# Fitting a nanobody to a Bacillus phosphotransferase

How can one binding surface satisfy both charged and oily groups? This site on a Bacillus phosphotransferase mixes a helix rich in glutamates with lysines, glutamines and hydrophobic side chains. Covering the oily groups is generally favorable, but taking water away from a charge is costly unless the binder offers a partner in return.

The target sequence, which may be one domain of the protein: IIHRDMHLSNVIFKYNEFQGFIDFELLERNVRVFDLCYCCTSILSELYSDEELRRKWQHIISKIFEGYNKQNILMKEELQSIWYVMLSIQVIFITYFVQLKDLLKLNEEMFFWIFANKETIEELIESSVQI

The starting nanobody: EVQLVESGGGLVQPGGSLRLSCAASGYTSSIKKMGWYRQAPGKGREFVAAISSSLDPTYADSVKGRFTISRDNSKNTVYLQMNSLRAEDTAVYYCAARLREERFTIYWGQGTQVTVSS

Predicted starting complex, target first:
């Protein structure tokens, strides 16, 4: 019999891995990338129910990043971190909702969907830069 | 790697004109877009204009109708014709380029000063 333990320490370790990776690369600029990604994942939580709505989300975030880039220049390291920050936000919500079955399931599915769609998301970010 | 060198900045009176040039060297065959940003004292760097390798231009709203970007692909050079200049156009103007194979990297020139003053 394989012993399977789901400990809070395993969740904390995985979260700390993501947090440490982001902090190392984005120490002084975490606030603005985090705010953008928080907005994007919040919108996804409302649009997650089917594939047509997830395509609508892709359009919406493309416009959000386009609008932001008109007034601000995101640095290379910030642009490269966006996908990872979205995943980190999902880990936070997975941990926060551990006792709320429906919200836990939603945020787990969002995490894996974002993970599986790295190339699509990064293409949207790249195309949003004015230059 | 790409190097960008701007020229053509200077002092001009309001209503006057300047033409900026930016010559690219290095791996120029991979340049996807070239363009111009500017930075006024005490402000962040802001977009001015960009032009693709297929010669499709885009402009910031503040410069539409007054500035014209153009590109000579044979010389790997981008130009910014600035007409009807105003005091608020005073800034350091930076050439920028993006390559097809470097997803999030922007190459910057050293900048050229444009001053609009009576």
């Amino acid at each position: 019999i394989i012993h399977r333990d789901m400990h809070l320490s395993n969740v904390i370790f995985k979260y700390n891995e993501f947090q440490g990776f982001i902090d190392f690369e984005l120490l002084e600029r975490n606030v603005r990338v985090f705010d953008l990604c928080y907005c994007c994942t919040s919108i996804l939580s409302e649009l997650y129910s089917d594939e047509e709505l997830r395509r609508k989300w892709q359009h919406i975030i493309s416009k959000i990043f386009e609008g932001y880039n008109k007034q601000n220049i995101l640095m290379k390291e910030e642009l490269q971190s966006i996908w990872y920050v979205m995943l980190s936000i999902q880990v936070i919500f997975i941990t926060y909702f551990v006792q709320l079955k429906d919200l836990l399931k939603l945020n787990e599915e969002m995490f894996f969907w974002i993970f599986a769609n790295k190339e699509t998301i990064e293409e949207l970010i790249e195309s949003s830069v004015q230059i | 790697e790409v190097q960008l060198v701007e020229s053509g900045g200077g002092l001009v009176q309001p209503g006057g004109s300047l033409r900026l040039s930016c010559a690219a060297s290095g791996y120029t065959s991979s340049i996807k877009k070239m363009g111009w940003y500017r930075q006024a004292p005490g402000k962040g760097r802001e977009f001015v204009a960009a032009i693709s390798s297929s010669l499709d231009p885009t402009y910031a709203d503040s410069v539409k109708g007054r500035f014209t970007i153009s590109r000579d692909n044979s010389k790997n050079t981008v130009y910014l014709q600035m007409n009807s200049l105003r005091a608020e156009d005073t800034a350091v103007y930076y050439c920028a380029a993006r390559l097809r194979e470097e997803r999030f990297t922007i190459y910057w020139g050293q900048g050229t000063q444009v001053t609009v003053s009576s």

All structures and outcomes here are computational predictions, and none has been checked by experiment.

In the starting model, the nanobody's CDR3 loop meets the target's helices, while its framework residues Y37, R45 and W108 rest against target I73. Several binder side chains gather around I131, the end of the target chain shown. Numbering runs sequentially along each chain, not by an antibody scheme. Every change is in the binder, and each mutant is compared with the parent, the best design so far.

## Mutant 1: F104L

Q: What happens when leucine replaces this CDR3 phenylalanine?

A: The change is predicted to weaken binding greatly. In the parent, F104 lies against target L79, Q80, I125 and E126, whereas the mutant cannot be placed reliably on the target. Leucine is still hydrophobic, so the ring's size and flat shape probably matter. The parent stays.

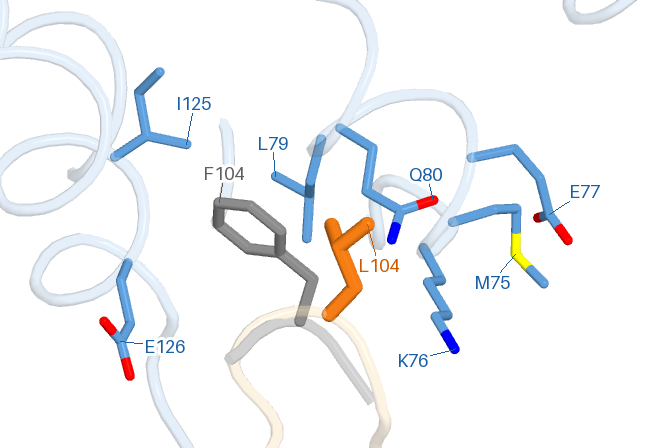
F104L overlaid on the parent's pose near target L79, Q80, I125 and E126, with the old side chain gray, the new one orange and target residues blue. Here and below, any dashes link polar atoms that lie close in one sampled model; the discussion ignores those that don't recur across predictions.

## Mutant 2: K33H and F104L

Q: How does the same leucine fare alongside K33H in CDR1?

A: This is a far poorer predicted binder, and it is set aside. The parent's K33 hydrogen-bonds to the backbone of target Q130 and touches I131, but the mutant has no dependable bound structure. Histidine may lack lysine's reach, although F104L alone is enough to cause a large loss.

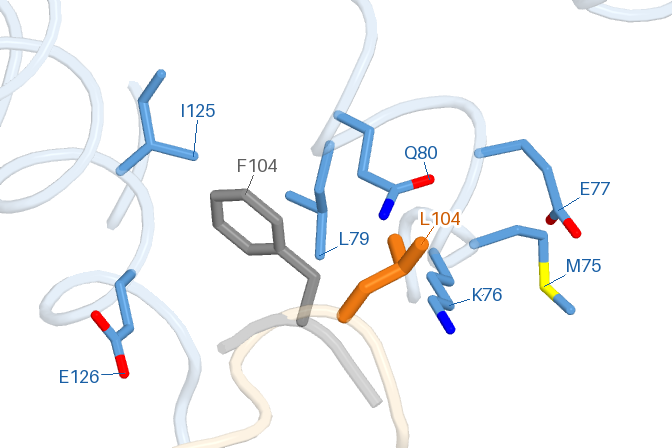
F104L in the double mutant, overlaid on the parent's pose beside target L79, Q80, I125 and E126.

## Mutant 3: S30G and T58D

Q: What comes of a glycine in CDR1 and an aspartate in CDR2?

A: Together they are expected to help. Position 30 has no lasting contact with the target before or after, and position 58 goes from none to just grazing target Q130. These contacts do not explain the gain, and neither change can claim it alone. Both are carried forward in the new parent.

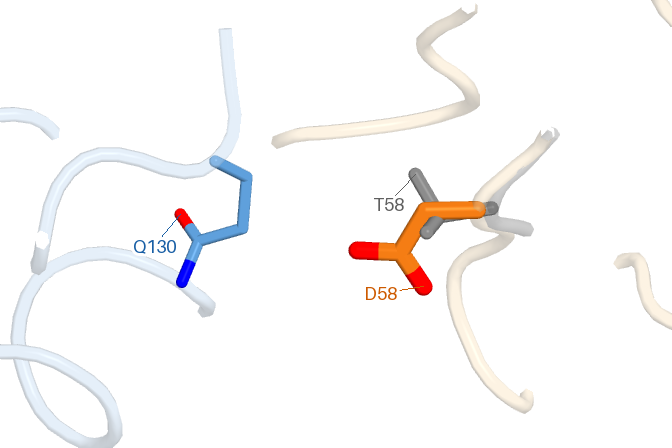
T58D beside target Q130.

## Mutant 4: T105I

Q: What does isoleucine do in place of this CDR3 threonine?

A: Predicted binding falls sharply, so the parent keeps T105. Threonine touches target K76 and hydrogen-bonds to it, while with isoleucine the binding arrangement becomes uncertain. Both side chains are branched, but isoleucine has no hydroxyl, which likely leaves the lysine without a polar partner.

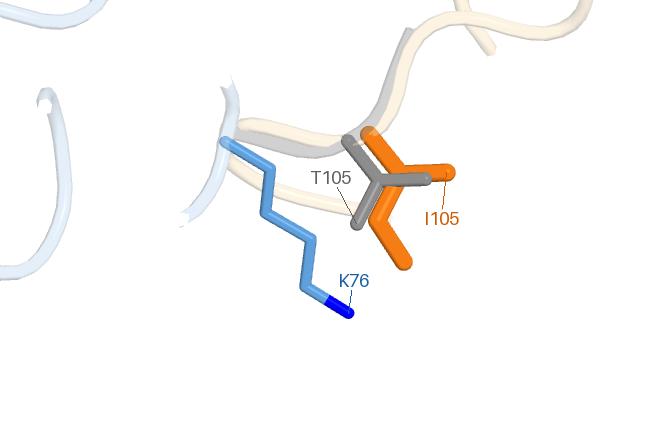
T105I next to target K76.

## Mutant 5: F104L

Q: How does F104L behave in a parent carrying G30 and D58?

A: It is expected to hurt badly and is not kept. Here the ring contacts target E122 as well as L79, Q80, I125 and E126, and leucine again yields no trustworthy complex. The changes in the other loops apparently cannot make up for the missing ring.

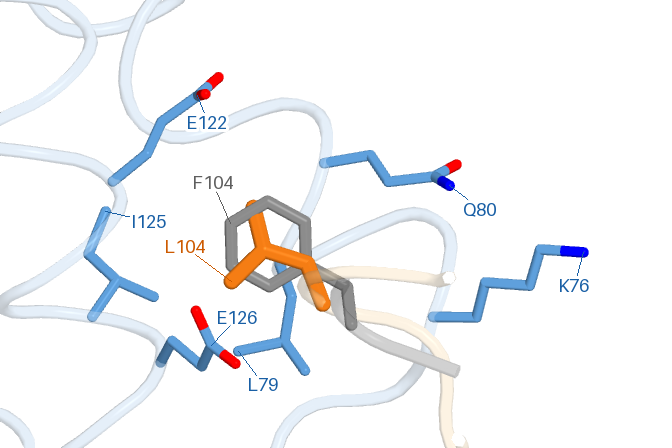
F104L among target L79, Q80, E122, I125 and E126.

## Mutant 6: A50D and F104V

Q: What about aspartate at CDR2 position 50 with valine at 104?

A: The pair is predicted to weaken binding severely, and the parent stands. A50 normally touches target I131 and F104 lies against the helices, but the mutant finds no clear placement. Aspartate may put a charge against an oily side chain, and valine would cover even less surface than leucine. Either could be responsible.

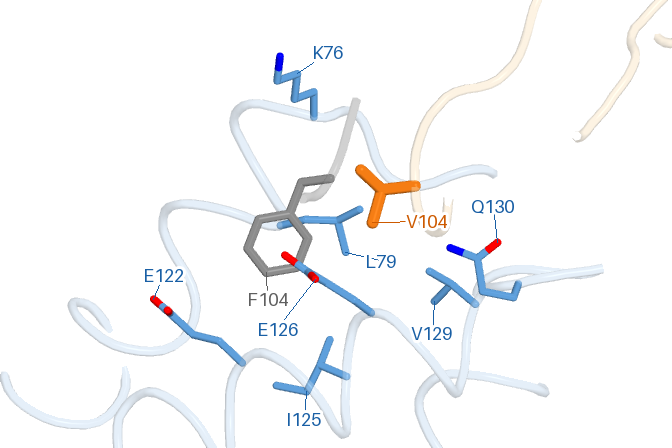
F104V with target L79, E122, I125 and E126 nearby.

## Mutant 7: A96L

Q: What follows when this alanine at the base of CDR3 grows into leucine?

A: The result is a much poorer predicted binder, so A96 remains. Its methyl group sits against target I131, and the leucine version has no convincing fit. The likely trouble is crowding, since extra hydrophobic surface is useful only where there is room for it.

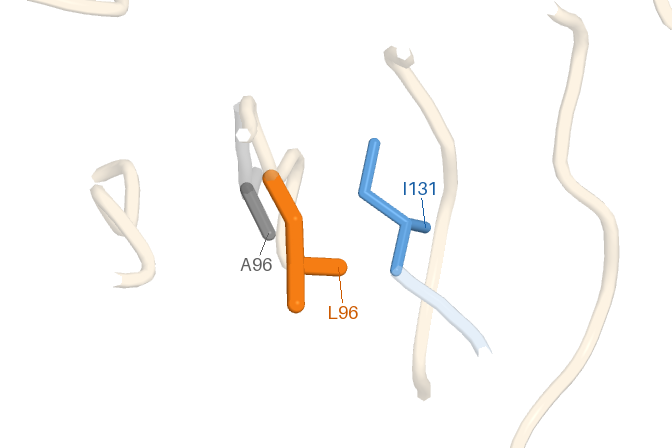
A96L beside target I131.

## Mutant 8: R98I and R103I

Q: How does the design respond when both of these CDR3 arginines become isoleucine?

A: The changes are expected to hurt greatly and are dropped. R98 forms a salt bridge with target E126 and hydrogen-bonds to the backbone of E126 and I131, while R103 pairs with target E119, E122, E123 and E126. Without them, no reliable complex emerges. Lost charge pairing is a plausible cause, though each arginine's share is unknown.

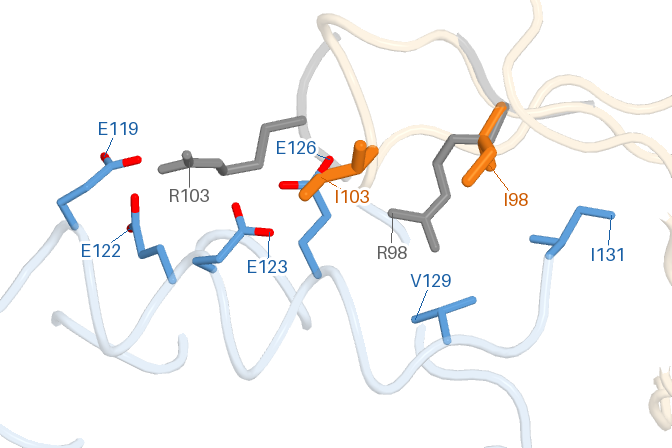
R98I and R103I overlaid on the parent's pose, with target E119, E122, E123, E126 and I131.

## Mutant 9: D58H and R103Y

Q: What is the effect of histidine at 58 combined with tyrosine at 103?

A: Modelled binding is far weaker, leaving the parent in place. D58 only brushes target Q130, whereas R103 makes salt bridges along the acidic helix. The mutant's position on the target is unresolved. Losing the arginine's charge seems the likelier cause, but D58H could contribute.

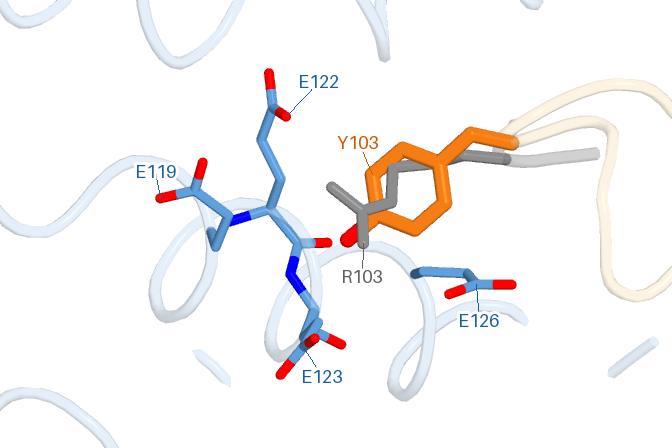
R103Y facing target E119, E122, E123 and E126.

## Mutant 10: M34F

Q: What if this CDR1 methionine becomes phenylalanine?

A: A large loss of binding is predicted, and M34 is retained. It makes only glancing contact with target I131, which hardly explains why the mutant lacks a well-defined bound position. This residue usually points into a nanobody's core, so a rigid ring might displace its neighbors.

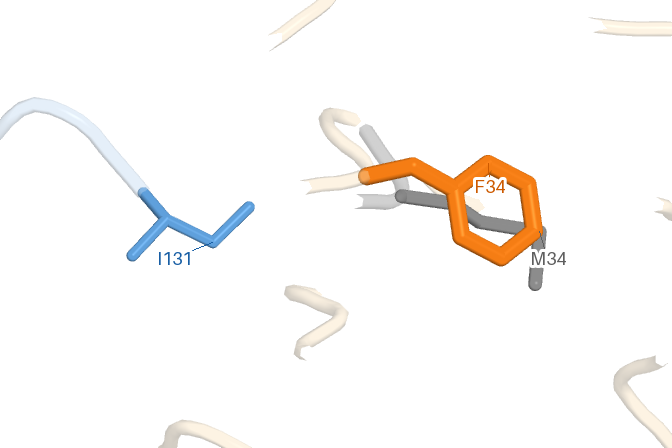
M34F near target I131.

## Mutant 11: A97L and T105W

Q: How do leucine at 97 and tryptophan at 105 affect CDR3?

A: They make a far poorer predicted binder, and neither is kept. In the parent, A97 skims target I131 and T105 hydrogen-bonds to target K76. The mutant cannot be positioned with confidence, perhaps because of added bulk, the lost hydroxyl or both.

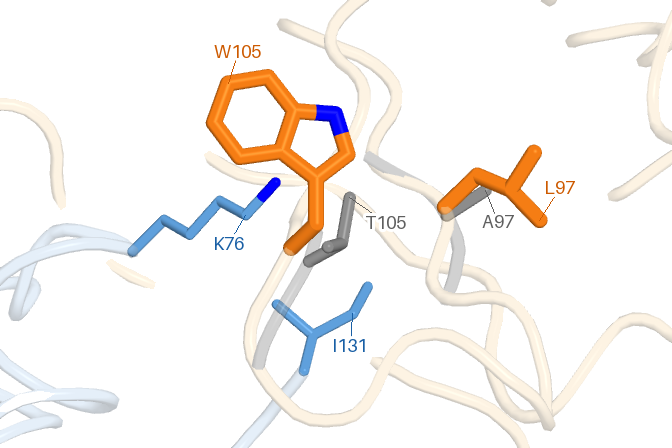
A97L and T105W with target K76 and I131.

## Mutant 12: T105D

Q: What does aspartate do at position 105?

A: It is predicted to strengthen binding. Threonine's hydrogen bond to target K76 becomes a salt bridge, and the side chains stay in contact. Elsewhere, binder F47 gains contact with target K70. A negative partner appears to suit K76, which also fits the losses in the isoleucine and tryptophan mutants. D105 joins G30 and D58 in the parent.

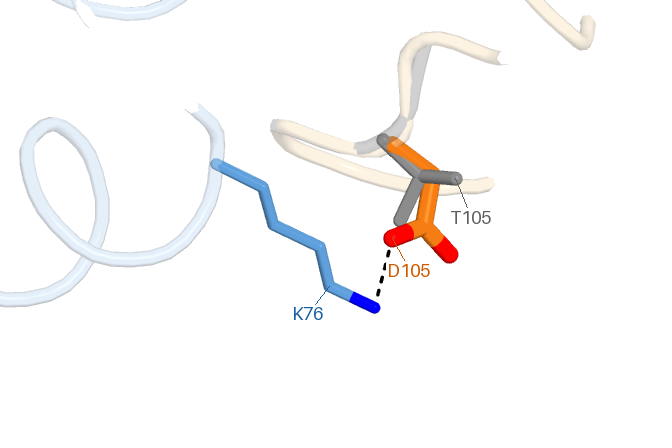
T105D next to target K76.

## Mutant 13: I106T

Q: What happens when the next CDR3 residue goes from isoleucine to threonine?

A: This change is expected to hurt a great deal, so I106 stays. Threonine keeps the contact with target I131 and adds a hydrogen bond to its backbone. Binder K32 also gains a salt bridge to target E126, and binder K33 a hydrogen bond to the backbone of target V129.

However, binder K33 loses contact with target I131, binder E46 parts from target Q71, and the backbone hydrogen bond between binder R45 and target I73 disappears. The new polar contacts seemingly fail to repay a shifted fit and a less hydrophobic side chain.

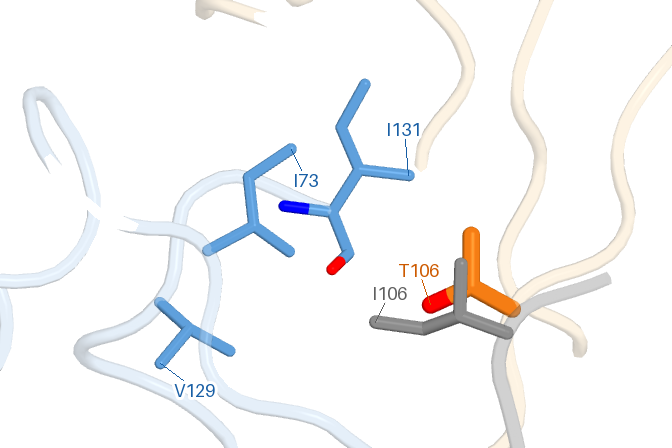
I106T among target I73, V129 and I131.

## Mutant 14: A96Y and F104M

Q: Where does tyrosine at 96 with methionine at 104 leave the design?

A: Its predicted binding is much weaker, and both changes are discarded. The parent sets A96 against target I131 and F104 against the helices, while the mutant has no credible bound arrangement. Tyrosine may crowd the first spot and methionine may underfill the second, but their effects cannot be separated.

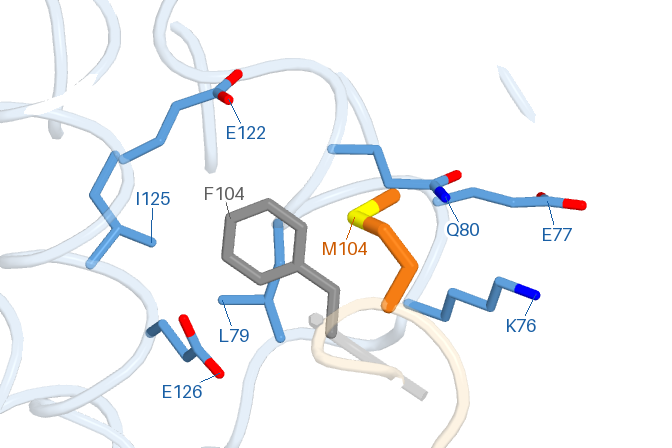
F104M overlaid on the parent's pose near target L79, Q80, E122, I125 and E126.

## Mutant 15: L55G

Q: What comes of replacing this CDR2 leucine with glycine?

A: The mutant is a better predicted binder and becomes the parent. Neither residue makes a persistent contact with the target, so the contacts offer no explanation. Glycine might let the loop adopt a more comfortable shape.

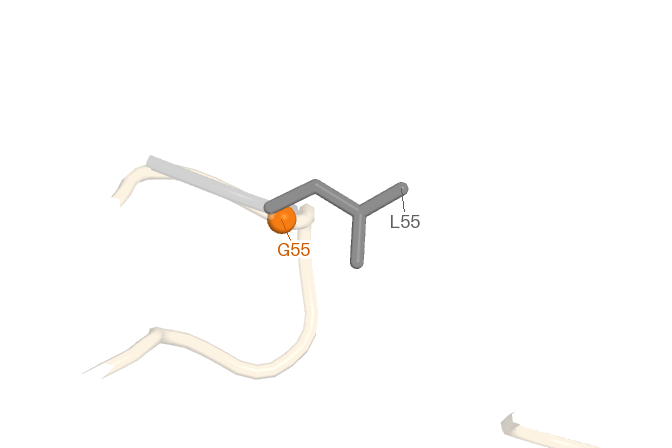
L55G, with no target residue close enough to draw.

## Mutant 16: A50M

Q: How does methionine fare at position 50?

A: It is predicted to weaken binding substantially, and the parent is unchanged. A50 now only lightly touches target Q130 and I131, yet methionine leaves the complex ill-defined. A light contact need not mean spare room. Limited space would also fit the mutant containing A50D.

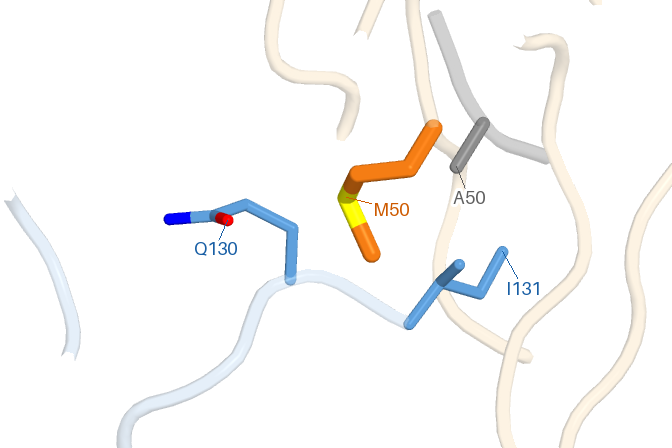
A50M beside target Q130 and I131.

## Mutant 17: R98N

Q: What does asparagine do in place of R98?

A: Expected binding drops steeply, so arginine is kept. R98 pairs with the charge of target E126, rests against I131 and hydrogen-bonds to the backbone of both. With asparagine, no secure placement is found. It can donate hydrogen bonds but, like isoleucine, is shorter and uncharged, suggesting that reach, charge or both are needed.

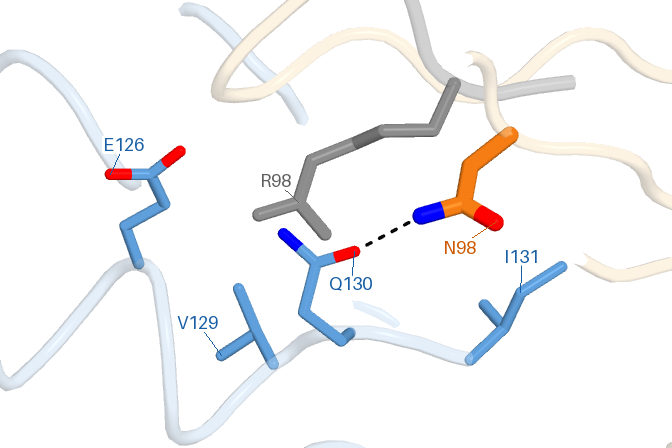
R98N near target E126, V129, Q130 and I131.

## The resulting design

The best design carries S30G, L55G, T58D and T105D. It is a far better predicted binder than the starting nanobody, with moderate confidence in its modelled interface.

Its sequence: EVQLVESGGGLVQPGGSLRLSCAASGYTSGIKKMGWYRQAPGKGREFVAAISSSGDPDYADSVKGRFTISRDNSKNTVYLQMNSLRAEDTAVYYCAARLREERFDIYWGQGTQVTVSS

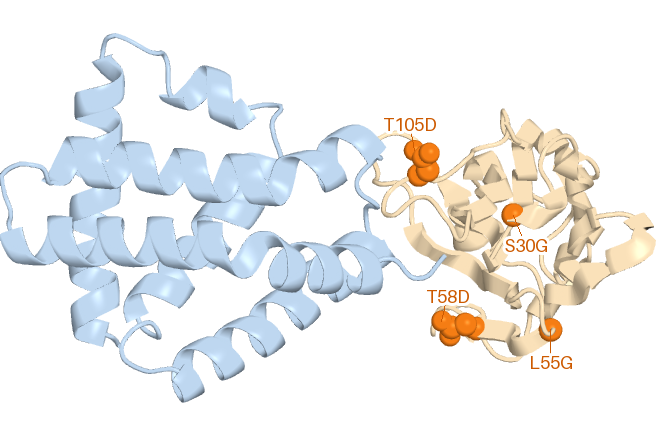
The whole final complex, with the target pale blue, the binder pale orange and side chains that differ from the start as orange spheres.

## What this target wants from a binder

Along the target's helices, the predictions favor an aromatic ring flanked by complementary charges. Binder F104 covers the patch around target L79 and I125, binder D105 pairs with target K76, and binder R98 reaches target E126 and nearby backbone. Binder R103 appears well suited to the glutamates, though it is never changed alone.

Around target I131, the predictions favor small side chains at binder positions 50 and 96 and hydrophobic isoleucine at 106. Binder K33 holds the neighboring target backbone, while framework residues Y37, R45, E46, F47 and W108 spread over target K70, Q71 and I73. Those framework positions are not varied, so their preferences remain open. Away from the main contacts, the models favor G55 and the G30 and D58 pair in the binder, for unclear reasons.

The changes to avoid, on these predictions, are removing the ring at 104, adding bulk at 34, 50 or 96, giving up the charged arginines that face the acidic helix, and offering target K76 an oily partner. Making position 106 polar is also disfavored, even when it brings new hydrogen bonds.